# A nanobody against holo-[acyl-carrier-protein] synthase

The nanobody covered a largely helical surface of holo-[acyl-carrier-protein] synthase from Myxococcia, where methionine, phenylalanine and valine side chains lay among arginines and glutamates. All structures and binding effects described here came from computation, and none was measured.

Target sequence: MRGIGTDIVDVRRLSRSMRRQASFVEMVFSENERRFCDAQPRPDRHYAARFAAKEAFLKALGMGVFGGVALREIEVVREPGGASLLRLGPTAAAALRQAGGDHPLLSLSHQREMALAFVVVP

Starting nanobody: QVQLQESGGGLVQPGGSLRLSCSASGSTFSSYNFGWYRQALGKQRELVANILSNGNTYYIDSVKGRFTISRDNAKNMVYLQMNSLKPEDTAVYFCNANRFLESSPYDMEEYWGQGTQVTVSS

In silico complex, binder last:
């Protein structure tokens, strides 16, 4: 096991950042993630969960948000049957390999105005 | 602070090509992410392409294979090569520069150019 990361995101704070900063959503979330989130009754909750997942992944590798891995590359994908997993773009995949890690495991949870993500890198 | 100036817009026939340029002055160019956005008459501004500080690129589906974003850190220039232009590509194109603040993953520096008109008509 190479690392564990967790993050908790205030849904309202994230929503505010997304509204204030026109490029925030495009820089943080993939087109697929945006399509999924925008289709949900409460899009902001789903955006917050994905933001938490990206942060948790970086923490599991001992990296900060500014460690050179683009957040949109750390993509949350919903499988048939409802499970969520991480799909990694080139920079994120390289960082994982450099840390000696394997395919990351993801768990998401949310309640009211908080979203939580937990990532294990085996 | 970053100041952005677009150029290269104009009138072109369907199937034609244009190359947009964005010159950036001010702070360190290499630390910023750049993007091209467009706004058609009566519509909201939308992302077209991003290029990250690490050189990774992202495109919306409707322009993939036709548009290419690139950057030249030595000349402080960002480009958008637009091929196989369609009437639907008609819009004002804006250059955007952004980076996250070290103090908060929720906050960005964000700068916009004045825009350059691209018109695709027969």

Residues are numbered sequentially along each chain, without an antibody numbering scheme. Initially, the binder's CDR2 lay against target Met27, Arg72 and Glu73. In CDR3, Phe100 met target Phe24, Val28 and Phe66, while Tyr106 met target Arg13, Leu14 and Phe51. Each mutant was made from, and compared with, the best design so far.

## N56M and D107S

Together, N56M and D107S lowered predicted affinity and were discarded. Binder Asn56 had hydrogen-bonded to target Glu73 and Thr91, whereas methionine only rested against Glu73. Binder Ser107 lacked the aspartate's salt bridge to target Arg20. Either polar loss could have been responsible.

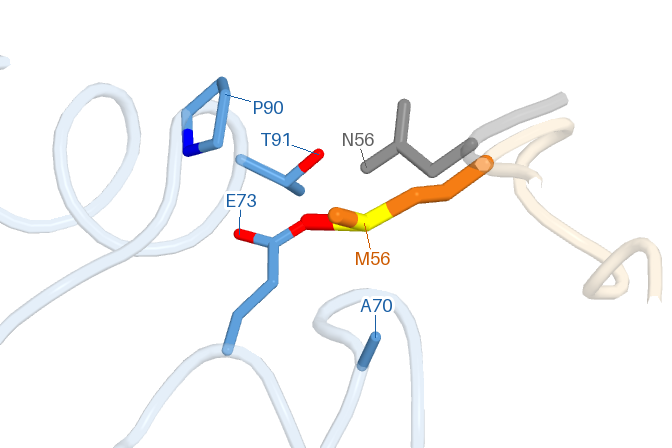
N56M, with the old side chain in gray, the new in orange, and target Ala70, Glu73, Pro90 and Thr91 in blue. Only one of the repeated predictions is pictured each time, with dashes for its possible hydrogen bonds; the text follows the consensus of the predictions, so the two can differ.

## N50L and Y58H

The pair N50L and Y58H was predicted to improve binding, and this mutant became the best design so far. Binder Asn50 had only grazed the target, but leucine packed against target Met27 and Arg72. Binder His58 kept the tyrosine's contact with Arg72 and added a hydrogen bond to it. The pair probably suited both sides of arginine's chemistry, its hydrocarbon stem and its polar tip.

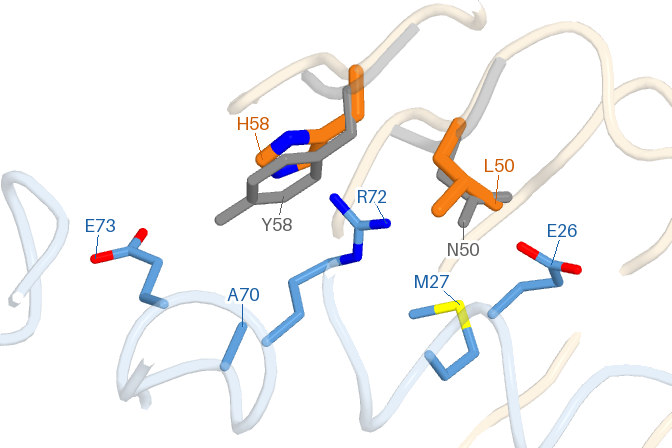
Y58H and N50L beside target Glu26, Met27 and Arg72.

## L52Y and P105N

With L52Y and P105N, predicted affinity was essentially unchanged, and the mutant was not kept. Binder Tyr52 packed against target Met27 and Ala70, which leucine had scarcely reached, and hydrogen-bonded to the Met27 backbone. Binder Asn105 retained proline's contacts and added a hydrogen bond to target Glu55. Losses elsewhere, including that between binder Tyr106 and target Phe51, may have offset these gains.

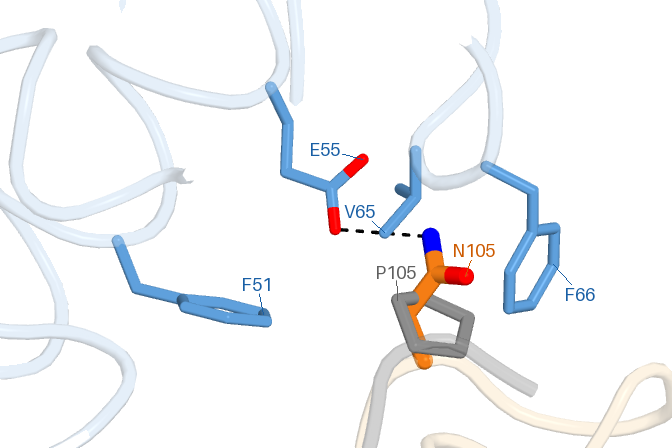
P105N among target Phe51, Glu55, Val65 and Phe66.

## P105F and E110S

Predicted affinity was lower with P105F and E110S. Binder Phe105 reached target Leu58 and Leu71 but gave up proline's contact with Glu55. Binder Ser110, shorter than glutamate, lost the packing against target Gln21 and the hydrogen bond to the Ser23 backbone. The extra hydrophobic contact apparently did not compensate.

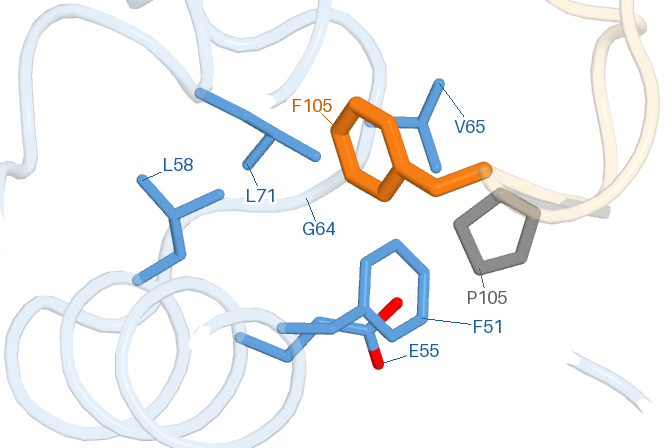
P105F with target Phe51, Glu55, Leu58, Val65 and Leu71.

## N98D, Y106R and E110T

Combining N98D, Y106R and E110T was predicted to impair binding severely. No reliable model of the complex emerged, so the new contacts were unknown. Binder Asn98 had touched target Met27, Glu110 had bonded to target Ala22 and Ser23, and Tyr106 had lain against target Val9, Arg13, Leu14 and Phe51. An arginine would plausibly fit poorly in that last site, which was largely nonpolar and already held a positive charge.

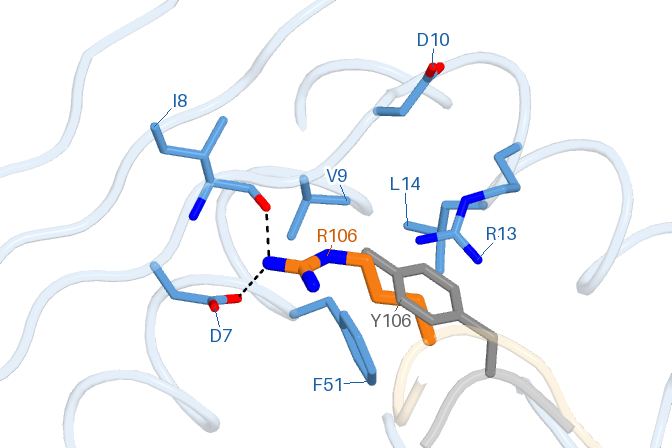
Y106R with target Val9, Arg13, Leu14 and Phe51.

## L101I and S104G

The mutant carrying L101I and S104G had lower predicted affinity. Binder residue 101 merely brushed target Phe66 before and after, while Gly104 lost serine's faint contacts with target Arg13 and Phe66. These small changes did not explain the result, although glycine may have loosened the loop.

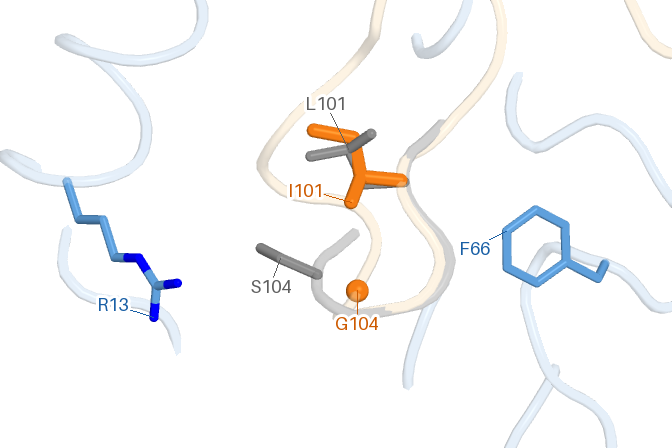
L101I and S104G near target Arg13 and Phe66.

## E102Y and Y106N

Predicted affinity was far lower after E102Y and Y106N. Binder Tyr102 made no lasting contact where glutamate had met target Phe66. Binder Asn106 kept a backbone hydrogen bond to target Ser17 but none of the ring's packing, suggesting that a small amide could not fill that site.

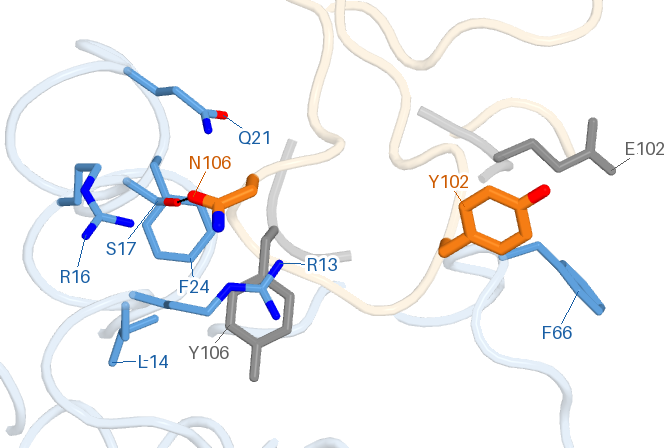
Y106N and E102Y with target Arg13, Leu14, Ser17 and Phe66.

## L52F and H58W

Introducing L52F and H58W was predicted to impair binding greatly. Binder Phe52 gained packing against target Ala70, while binder Trp58 stayed on target Arg72 without histidine's hydrogen bond. Binder Asn33 and Phe100 both lost contact with target Met27, so the larger rings may have displaced their neighbors.

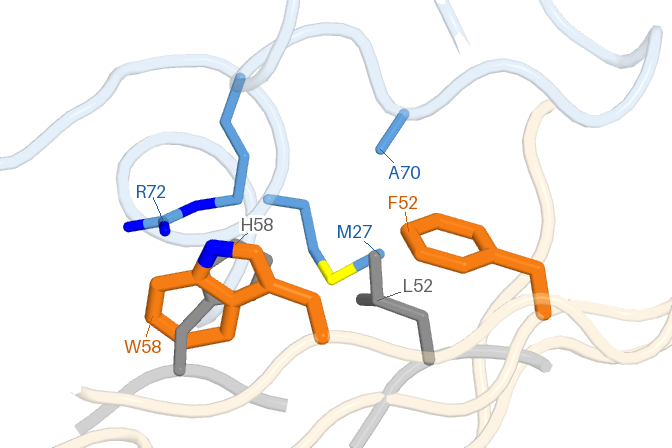
L52F and H58W beside target Met27, Ala70 and Arg72.

## L52I and Y106Q

The edits L52I and Y106Q gave lower predicted affinity. Binder Ile52 settled against target Ala70, but binder Leu50 lost target Arg72. Binder Gln106 preserved the tyrosine's contacts except that with target Val9. Glutamine's extra length may explain why this mutant suffered less than the one carrying Asn106.

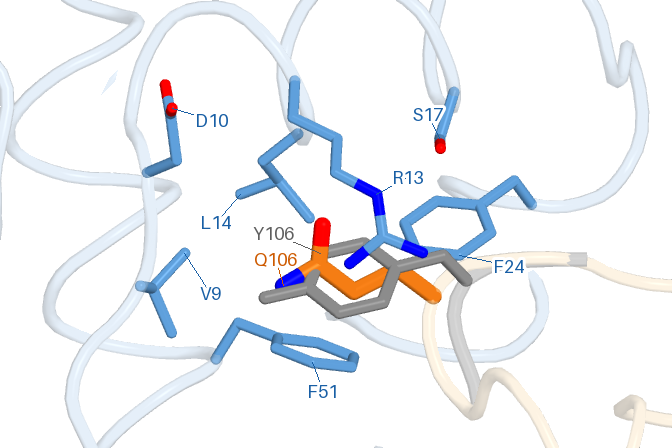
Y106Q among target Val9, Arg13, Leu14 and Phe51.

## L52N, F100E and D107E

With L52N, F100E and D107E, predicted affinity was much lower. The binder could not be placed with confidence. Its Leu52 and Asp107 had made only marginal contacts in the best design so far, whereas Phe100 had packed against target Phe24, Met27, Val28 and Phe66. Putting a carboxylate in this nonpolar cluster was the likeliest cause, though it was not tested alone.

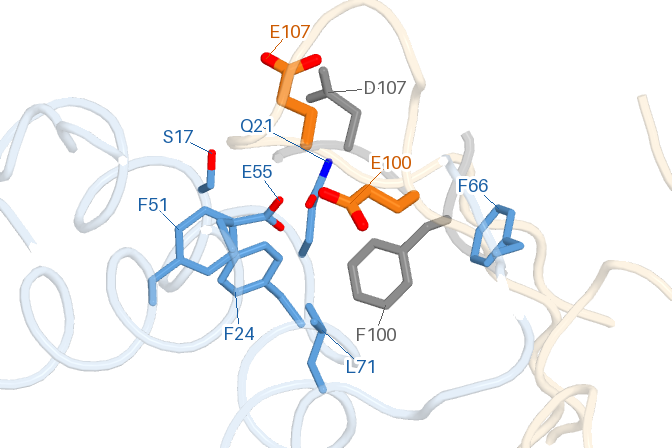
F100E and D107E with target Gln21, Phe24, Phe51 and Phe66.

## L50K and N56R

L50K with N56R was predicted to impair binding sharply. Binder Lys50 traded leucine's packing for a hydrogen bond to the target Glu26 backbone and brought a positive charge close to target Arg72. Binder Arg56 formed a salt bridge with target Glu73 but lost the bond to Thr91. Repulsion and lost packing may have outweighed the new ion pair.

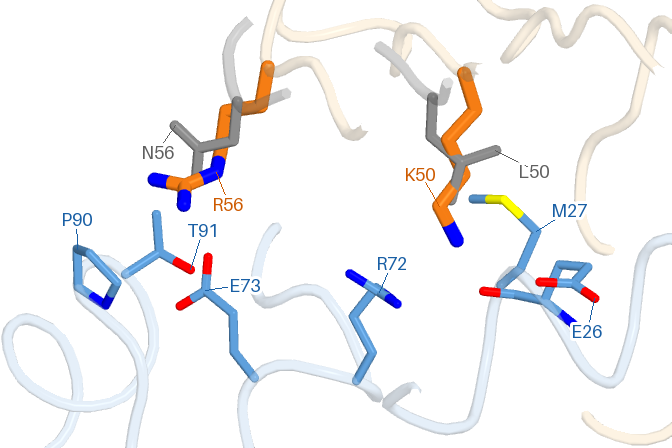
L50K and N56R near target Glu26, Arg72, Glu73 and Thr91.

## L52V and P105L

Lower predicted affinity followed L52V and P105L. Binder Val52, like leucine, hardly reached target Met27 and Ala70. Binder Leu105 kept contact with target Glu55 and Val65 but lost Phe51, perhaps because its branched side chain fitted less well than proline's compact ring.

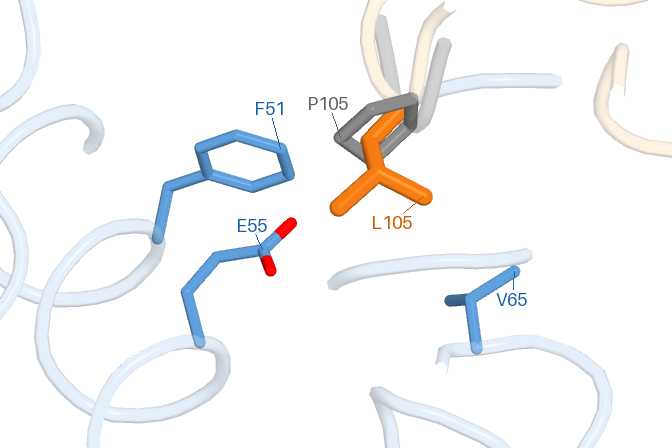
P105L beside target Phe51, Glu55 and Val65.

## L50I and S104T

The combination of L50I and S104T was predicted to impair binding. Binder Ile50 held target Met27 but lost Arg72, and binder Thr104 remained peripheral, as serine had been. Binder Phe100, Pro105 and Tyr106 each lost some packing, hinting that branching near the backbone had shifted the fit.

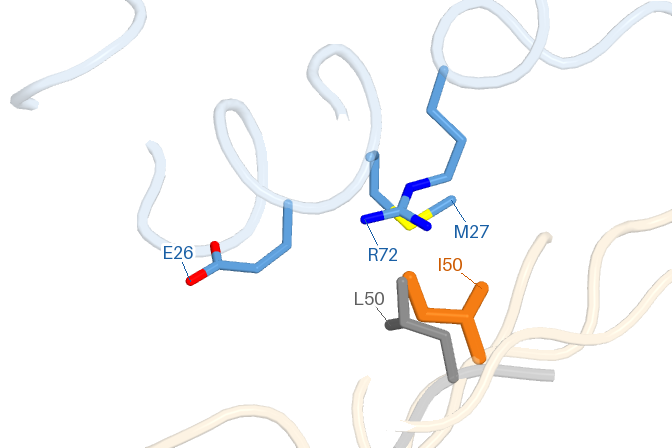
L50I with target Glu26, Met27 and Arg72.

## L52Y, N56S and E102G

Predicted affinity was higher with L52Y, N56S and E102G, which joined N50L and Y58H in the best design so far. Binder Tyr52 again packed against target Met27 and Ala70 and hydrogen-bonded to the Met27 backbone. Binder Ser56 kept the bond to target Glu73 but not Thr91, and binder Gly102 largely withdrew from target Phe66. Since L52Y had brought no net gain alongside P105N, its partners seemed to matter, and the smaller residues may have helped the loops settle.

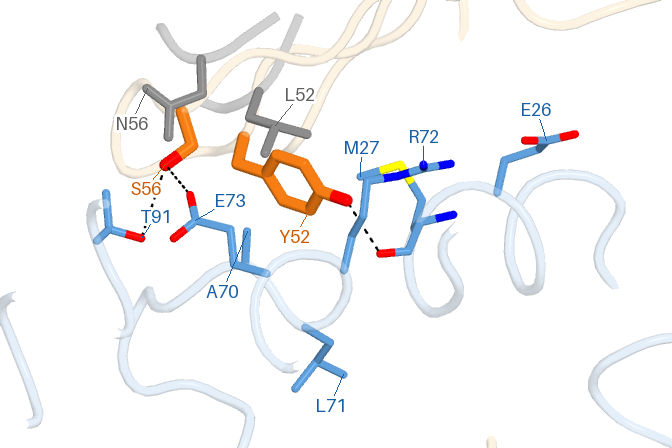
L52Y and N56S with target Met27, Ala70, Glu73 and Thr91.

## S103N and P105N

Adding S103N and P105N was predicted to improve binding, and both were carried forward. Binder residue 103 made no persistent target contact in either form. Binder Pro105 had by now only skimmed target Phe24, Phe51 and Glu55, and asparagine instead lay loosely near target Arg13 and Ser17. The contacts did not account for the gain.

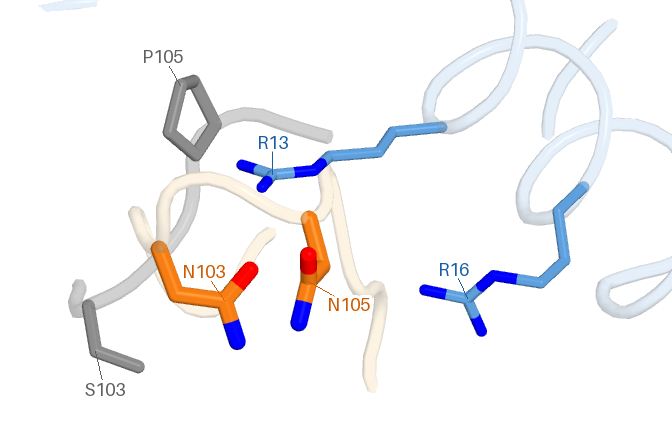
P105N and S103N near target Arg13 and Arg16, with the old binder laid onto the new pose.

## Y52I and M108T

Y52I and M108T left predicted affinity far lower, and the mutant was set aside. Binder Ile52 retained target Ala70 but lost both packing and hydrogen bonding to Met27. Binder Thr108 added a hydrogen bond to target Gln21 but lacked methionine's packing against Gln21, Phe24 and Met27. Both shorter side chains thus retreated from Met27, a plausible reason for the drop.

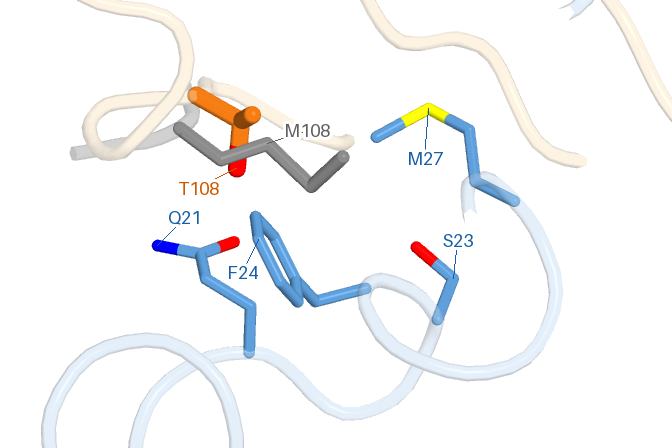
M108T beside target Gln21, Ser23, Phe24 and Met27.

## The final design

The best design overall carried N50L, L52Y, N56S, Y58H, E102G, S103N and P105N. Its predicted affinity was far higher than that of the starting nanobody, and its interface was modelled with confidence.

Final sequence: QVQLQESGGGLVQPGGSLRLSCSASGSTFSSYNFGWYRQALGKQRELVALIYSNGSTHYIDSVKGRFTISRDNAKNMVYLQMNSLKPEDTAVYFCNANRFLGNSNYDMEEYWGQGTQVTVSS

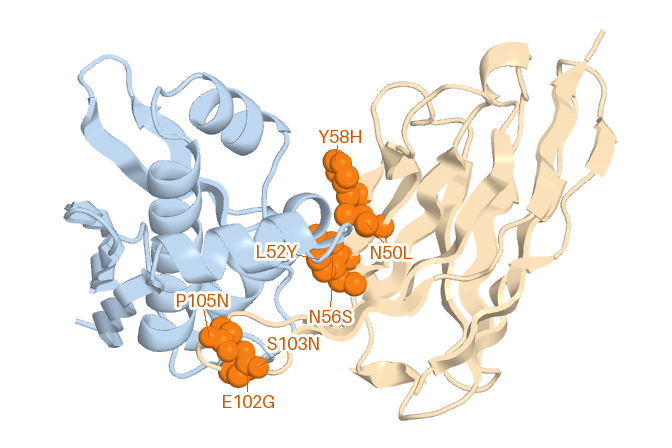
The whole final complex, with the target in pale blue, the binder in pale orange and side chains that differ from the start as orange spheres.

## What the target wanted from a binder

Because every mutant combined edits, preferences at single positions remained inferences. In CDR3, the predictions favored large, mostly nonpolar side chains: Phe100 against target Phe24, Val28 and Phe66, Tyr106 against target Val9, Arg13, Leu14 and Phe51, and Met108 against target Phe24 and Met27. Binder Glu110 supplied hydrogen bonds to target Ala22 and Ser23.

In CDR2, they favored Leu50 and Tyr52 over target Met27, with the tyrosine also bonding to its backbone. A small polar residue at binder position 56 suited target Glu73, and binder His58 offered a hydrogen bond to target Arg72.

The predictions argued against charge at binder positions 50, 100 and 106, shorter side chains at 106, 108 and 110, and bulky replacements at 56, 58 and 105. A new salt bridge or hydrogen bond was not enough to raise predicted affinity where established packing was lost and little replaced it.